# Substitutions in a minibinder against an EthD domain-containing protein

The surface this binder covers on its target, an EthD domain-containing protein, consists mostly of beta strands and their neighbouring loops. It mixes aromatic and aliphatic side chains with polar and charged ones. The binder is a minibinder of 76 residues.

Target sequence: MEFSDRQLADMADQPDAVIVYVTYRGTVGTRFDKNYYVERHLPLVMRSWARYGLEGVAAFFPGAMQNGTIAICECRFRDEAAIAAAFASPEAGPVMADLERFTDVTPRRVLGIAL

Starting binder sequence: MIAEWKKITDKISYRVFPGEDEFVSAVIKTEKGKWVVEFYLKTKEFVPFSKNGKEPISQENHEIAKKQIREWLKEQ

Predicted starting complex, target first:
């Protein structure tokens, strides 16, 4: 999903942080190692992107196995520039390379607004 | 397109956003944290999400999220 110039400008005028939702879609049989994600992958993400303005991550999983969304990460960034810096950073490569350790799914990203 | 939060009470707000072509999500913000629910349009199922896969599912927040998704759908 693309963000309009107006949507981005509205976010830039707010004092609040910006959220990126990282979503993983799959089926009941899709490999997704929840413990690795929470205990290993997310700490790697924090170490990799805190210097660029990533402020926190939180993972959510469905209460029962399902076809559809199998995992969501809520990533809080200081501002939109922090998002761009993190994704363009040298550290983005190792973060993305780590995906194969817990899943076969390529995630999707959706921009949100901090509460 | 602007993402908006709608206020229910001084302590609870929510946002509904369309996911891909198969579901709608609600995030309920409370003073104690956030709650996520997805509604799957084809199966008509509500799916609650727990933080880190270990936190208890809040039935109260689940019912709030379901109500808000249903109200949003009536307006589309």

At the start, the binder's fifth strand and the following loop run alongside target residues A59 to G63, joined by backbone hydrogen bonds. Its fourth strand meets target F60, Q66 and T69, while binder E20, E22 and K34 form salt bridges with target R108, R25 and E74, respectively.

Every structure and outcome here comes from computing and comparing predicted complexes, with nothing measured. Each step makes one substitution in the incumbent, the best design so far.

## F to P at position 49

Q: Would the F to P variant bind the target better or worse than the incumbent?

A: Far worse, by prediction. In the binder's fifth strand, F49 rests against target F60, F61, P62, T69 and I72. With proline, no reliable binding arrangement emerges. Proline removes the aromatic ring and suits strands poorly, and either could contribute.

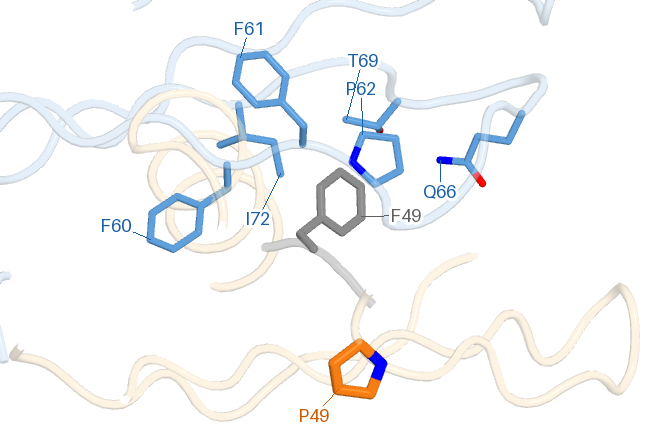
F to P at position 49, overlaid on the earlier pose, with the old side chain gray, the new one orange and target residues including F60, F61 and I72 blue. The close-ups each come from a single predicted structure, whose polar contacts are dashed; some don't hold up in repeat predictions, and the text doesn't count them.

## F to Y at position 49

Q: What happens to binding when F49 becomes Y?

A: It likely falls sharply, and the binder's placement becomes uncertain. Tyrosine keeps the ring and adds only a hydroxyl, which suggests that the largely nonpolar site around target F60 and I72 has little tolerance for extra length or polarity.

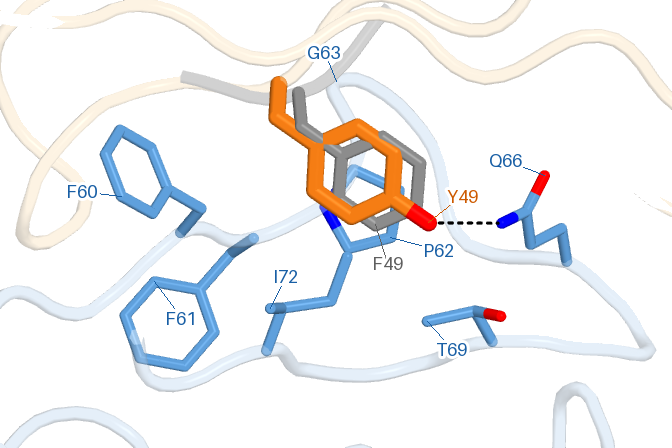
F to Y at position 49, with target F60, F61, P62 and I72.

## K to G at position 29

Q: Does the K to G variant hold the target more tightly or more loosely than the incumbent?

A: Neither; it is predicted to bind about as well. K29, in the binder's third strand, lies against target L115, which glycine only grazes. Elsewhere, binder N52 gains a hydrogen bond to the backbone of target A59, and binder E20 stops packing against target R108. The lysine appears dispensable, but the incumbent stays.

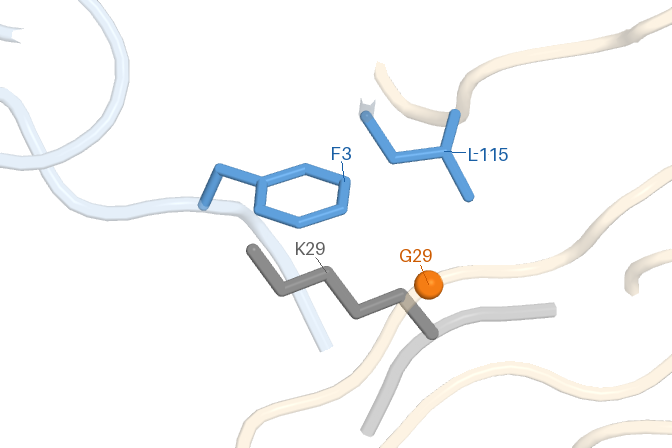
K to G at position 29, with target F3 and L115.

## G to Y at position 53

Q: Would the variant with tyrosine in place of G53 bind the target better or worse than the incumbent?

A: Much worse, in the prediction. This binder loop glycine just brushes target F61, and with tyrosine the complex cannot be modelled with confidence. The loop may lack room for a ring, or need a backbone shape that glycine adopts most easily.

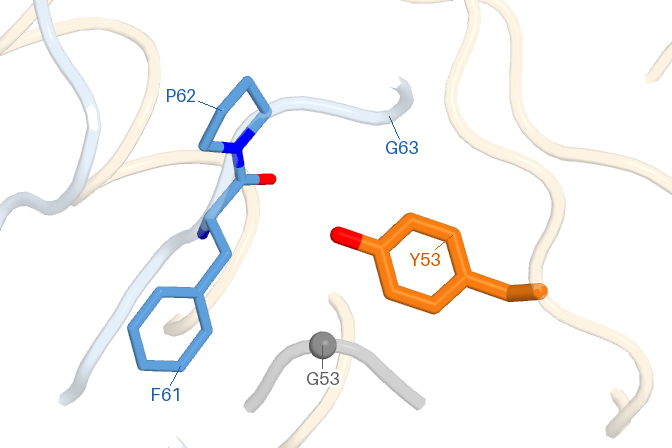
G to Y at position 53, overlaid on the earlier pose, with target F61, P62 and G63.

## G to I at position 53

Q: What does G to I do to binding?

A: It likely drops steeply. Glycine's faint contact with target F61 gives way to a complex with no dependable arrangement. Isoleucine branches close to the backbone, so it could both crowd the loop and restrict its shape.

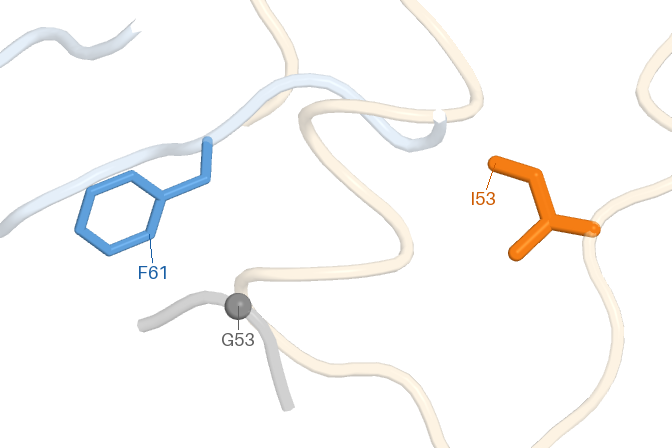
G to I at position 53, overlaid on the earlier pose, with target F61.

## E to Q at position 22

Q: Is binding tighter or looser when E22 becomes Q?

A: Neither; it is computed to be about the same. Neutral glutamine gives up the third strand's salt bridge to target R25 and finds no lasting partner. Binder E20 also loses its salt bridge and packing with target R108, while binder R15 gains contact with target V110. These charge pairs seem to contribute little on balance.

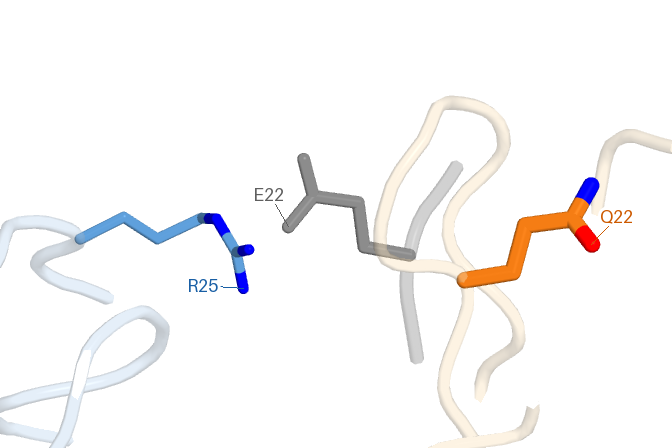
E to Q at position 22, with target R25.

## F to M at position 49

Q: Would the F to M variant bind better or worse than the incumbent?

A: Worse, as modelled. Methionine keeps the contacts with target F60, F61, P62 and T69 but loses I72. A flexible nonpolar chain can apparently fill part of the ring's space without matching its fit.

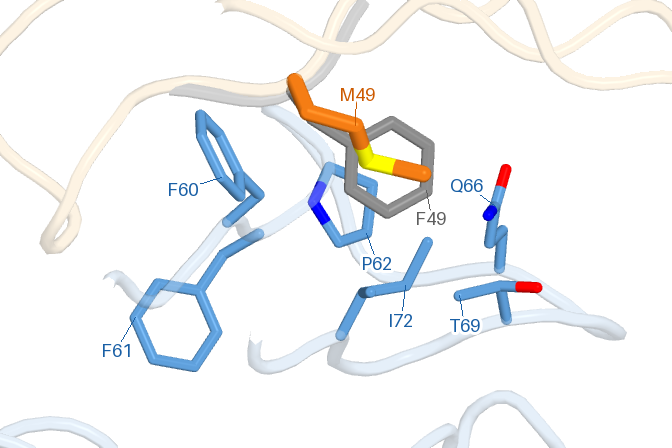
F to M at position 49, with target F60, F61, P62, T69 and I72.

## G to M at position 53

Q: How does binding respond when G53 becomes M?

A: It likely goes far down. Where glycine sits lightly beside target F61, methionine leaves the binder without a convincing placement. Aromatic, branched and flexible replacements all fare alike, which points to a need for glycine's small size or backbone freedom.

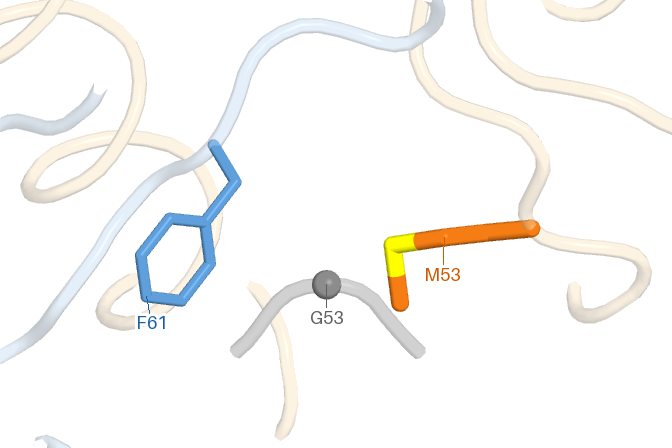
G to M at position 53, overlaid on the earlier pose, with target F61.

## R to V at position 15

Q: Does the R to V variant bind more tightly or more loosely?

A: More tightly, by prediction, and it becomes the incumbent. R15, in the binder's second strand, only skims target Y21. Valine makes no consistent target contact, and binder E20 loses its packing against target R108, so the contacts do not explain the gain. Valine's preference for strands may help steady the binder's sheet.

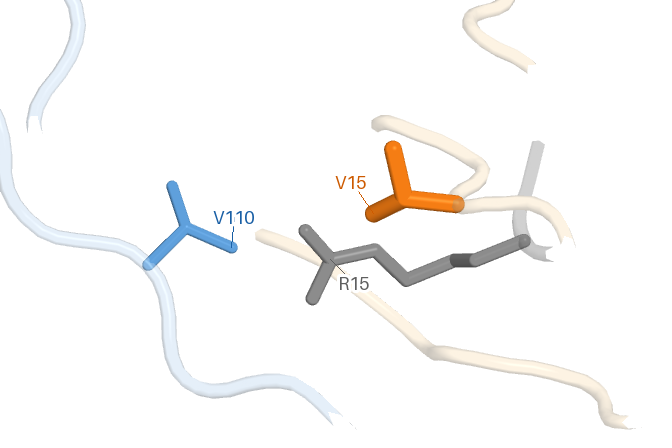
R to V at position 15, with the old binder overlaid on the new pose and target V110 drawn.

## W to V at position 5

Q: Would the W to V variant bind better or worse than the incumbent, which now carries V15?

A: Neither; the prediction is about the same. Binder loop residue W5 leans on target I113, and valine reaches both I113 and L115. A smaller nonpolar group seems sufficient here, though the substitution is not kept.

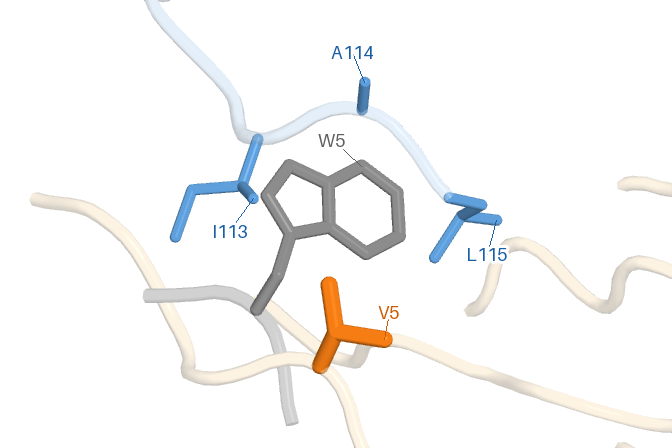
W to V at position 5, with the old binder overlaid on the new pose and target I113, A114 and L115 drawn.

## V to D at position 27

Q: What happens to binding in the V to D variant?

A: It likely goes down. V27, in the binder's third strand, sits against target Y21. Aspartate hydrogen bonds to that tyrosine instead, but brings a negative charge close to target E74. Binder Y40 also trades packing against target Q66 and G68 for a hydrogen bond to T69. Repulsion and lost nonpolar contact plausibly outweigh the new bonds.

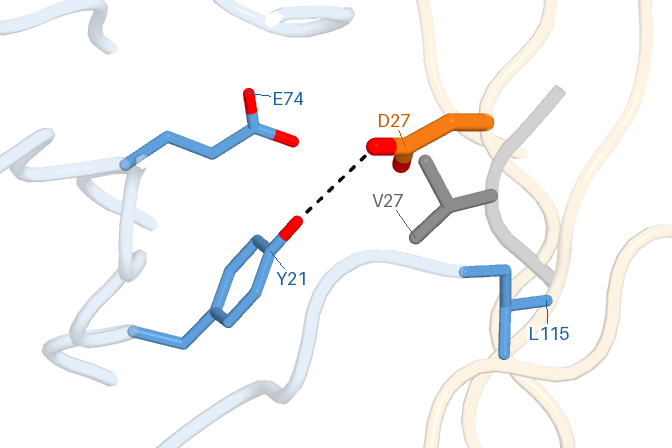
V to D at position 27, with target Y21, E74 and L115.

## F to I at position 49

Q: Does isoleucine in place of F49 tighten or loosen binding?

A: It is expected to loosen it greatly. The ring's fit between target F60, P62 and I72 gives way to an uncertain complex. Being nonpolar is evidently insufficient, perhaps because a short, branched chain cannot reach as a flat ring does.

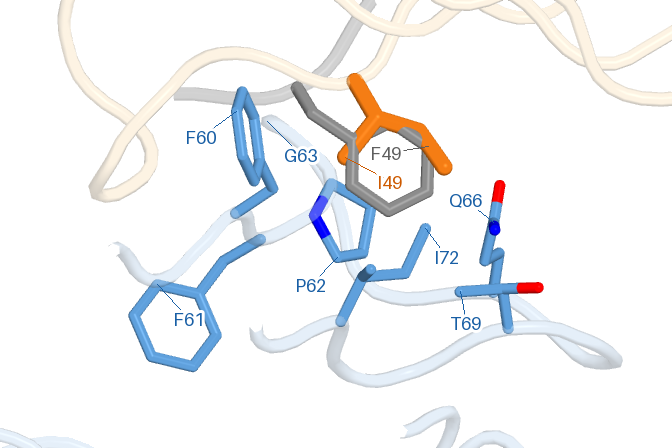
F to I at position 49, with target F60, F61, P62 and I72.

## F to Q at position 49

Q: Would the F to Q variant bind better or worse?

A: Far worse, as computed, with no trustworthy placement. Glutamine is close to methionine in size yet fares more poorly, probably because its polar amide is ill suited to replacing a ring beside target F60 and F61.

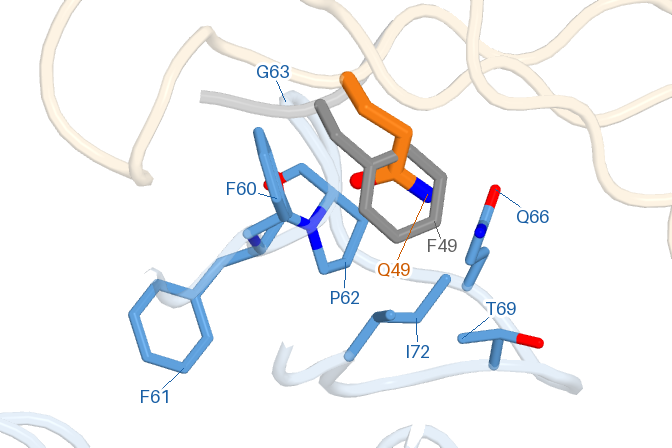
F to Q at position 49, with target F60, F61, T69 and I72.

## V to Y at position 36

Q: What becomes of binding when V36 changes to Y?

A: It likely weakens. V36, in the binder's fourth strand, touches target F60, whereas tyrosine meets I72 instead. Binder W5 and E20 gain packing against target L115 and R108, respectively, without making up the difference. The large, polar-tipped ring may be unable to settle beside F60.

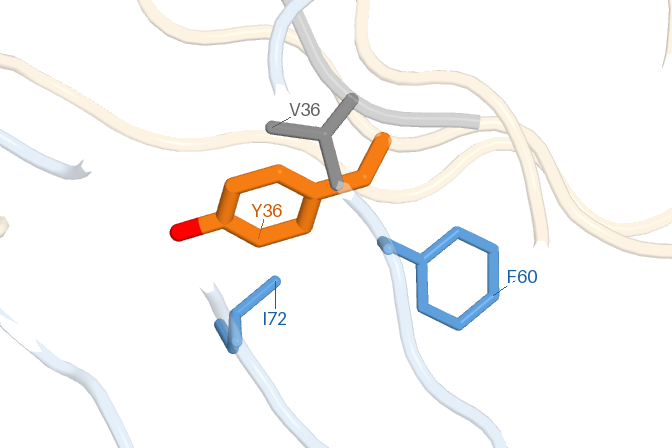
V to Y at position 36, with target F60 and I72.

## N to I at position 52

Q: Does the N to I variant hold on more tightly or more loosely?

A: Far more loosely, by prediction. Binder loop residue N52 hydrogen bonds to the backbone of target A59 through both its backbone and its side chain. With isoleucine, the binder has no reliable position. The new side chain cannot hydrogen bond, and its branching may distort the loop.

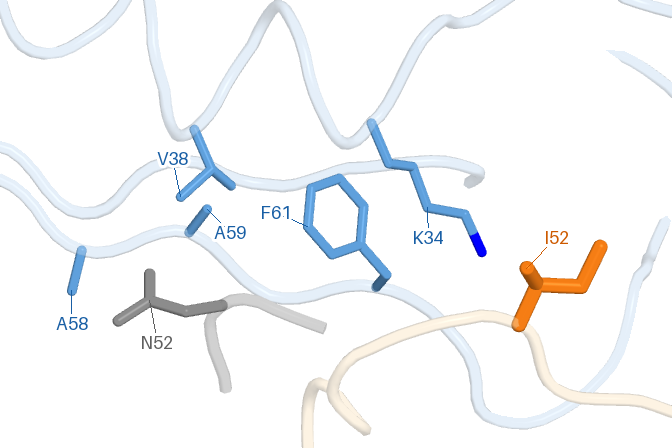
N to I at position 52, overlaid on the earlier pose, with target V38, A58, A59 and F61.

## E to I at position 38

Q: With isoleucine in place of E38, would the design bind better or worse than the incumbent?

A: Worse, as modelled. E38, in the binder's fourth strand, lies against target T69 and hydrogen bonds to it. Isoleucine contacts target I72 instead, and the binder shifts. Binder V27 leaves target Y21, and binder E20 loses its salt bridges, although binder D21 gains one with target R108. The link to T69 may help keep the sheet aligned.

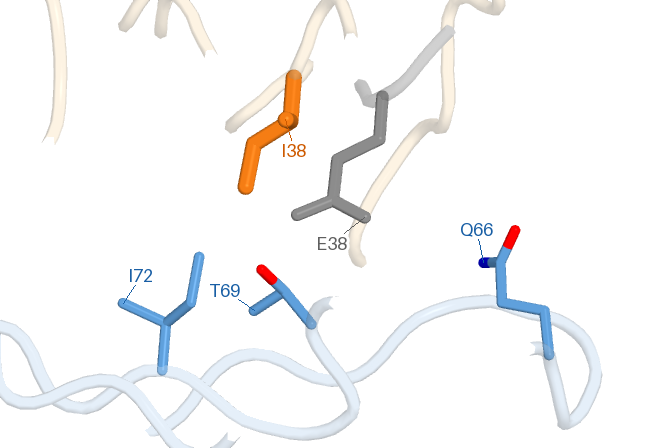
E to I at position 38, with target Q66, T69 and I72.

## V to L at position 36

Q: What does V to L do to binding?

A: It likely stays put. Leucine keeps valine's contact with target F60 and adds Y21 and I72, while binder W5, F17 and Y40 also gain contacts. Broader contact alone brings no clear benefit in this step, and the incumbent stays.

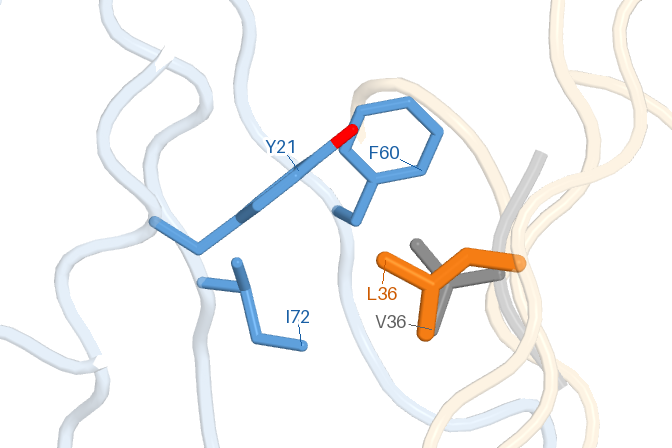
V to L at position 36, with target Y21, F60 and I72.

## V to I at position 36

Q: Is binding tighter or looser when V36 becomes I?

A: Far tighter, by prediction, and this variant becomes the incumbent. Isoleucine extends valine's contact with target F60 to Y21 and I72. The binder shifts, bringing its K34 against target F60 while losing the salt bridge from its E20 to target R25 and the backbone hydrogen bond from its P48 to target G63.

Leucine touches the same target residues, so those contacts alone cannot explain the gain. Isoleucine may combine the extra reach with valine's strand-friendly branching near the backbone, which leucine and tyrosine lack.

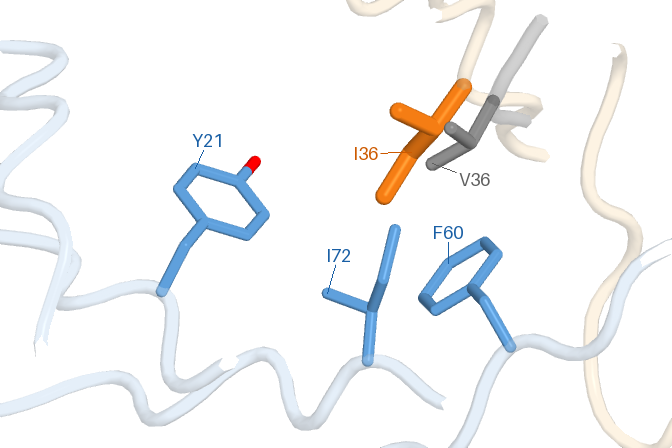
V to I at position 36, with target Y21, F60 and I72.

## E to R at position 4

Q: Would the E to R variant bind better or worse than the incumbent?

A: Worse, in the prediction. Binder loop residue E4 grazes target I113, and arginine just as faintly meets target A114. Such light contacts do not account for the loss, though reversing the charge might affect the binder itself.

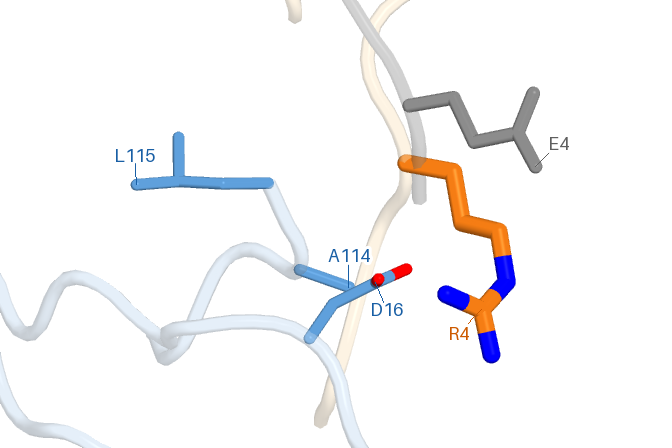
E to R at position 4, with target D16, A114 and L115.

## The resulting design

The best design overall carries R to V at position 15 and V to I at position 36. It is predicted to bind far better than the start, and its interface is modelled with confidence.

Final binder sequence: MIAEWKKITDKISYVVFPGEDEFVSAVIKTEKGKWIVEFYLKTKEFVPFSKNGKEPISQENHEIAKKQIREWLKEQ

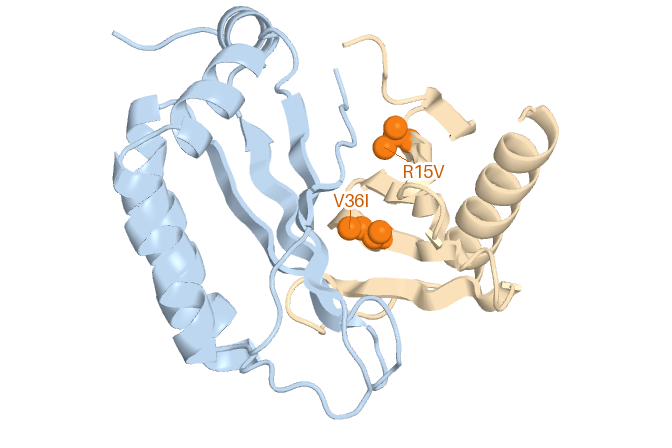
The whole final complex, with the target pale blue, the binder pale orange and the side chains that differ from the start as orange spheres.

## What this target wants from a binder

The predictions favor closely fitted nonpolar side chains on the patch around target Y21, F60 and I72. Binder position 49 does best with phenylalanine: methionine falls short, and proline, tyrosine, isoleucine and glutamine cost much more. Position 36 prefers isoleucine over valine or leucine, with tyrosine worse still. Position 27 favors valine over a negative charge near target E74.

Around that patch, they favor keeping binder E38 bonded to target T69, binder N52 bonded to the backbone of target A59, and glycine at position 53. Valine is preferred to arginine at position 15, despite making no steady contact, while positions 5, 22 and 29 tolerate the substitutions tried. The changes to avoid, on these predictions, are arginine at position 4, isoleucine in place of the hydrogen-bonding residues at 38 and 52, bulk at 53, and loss of the phenylalanine at 49.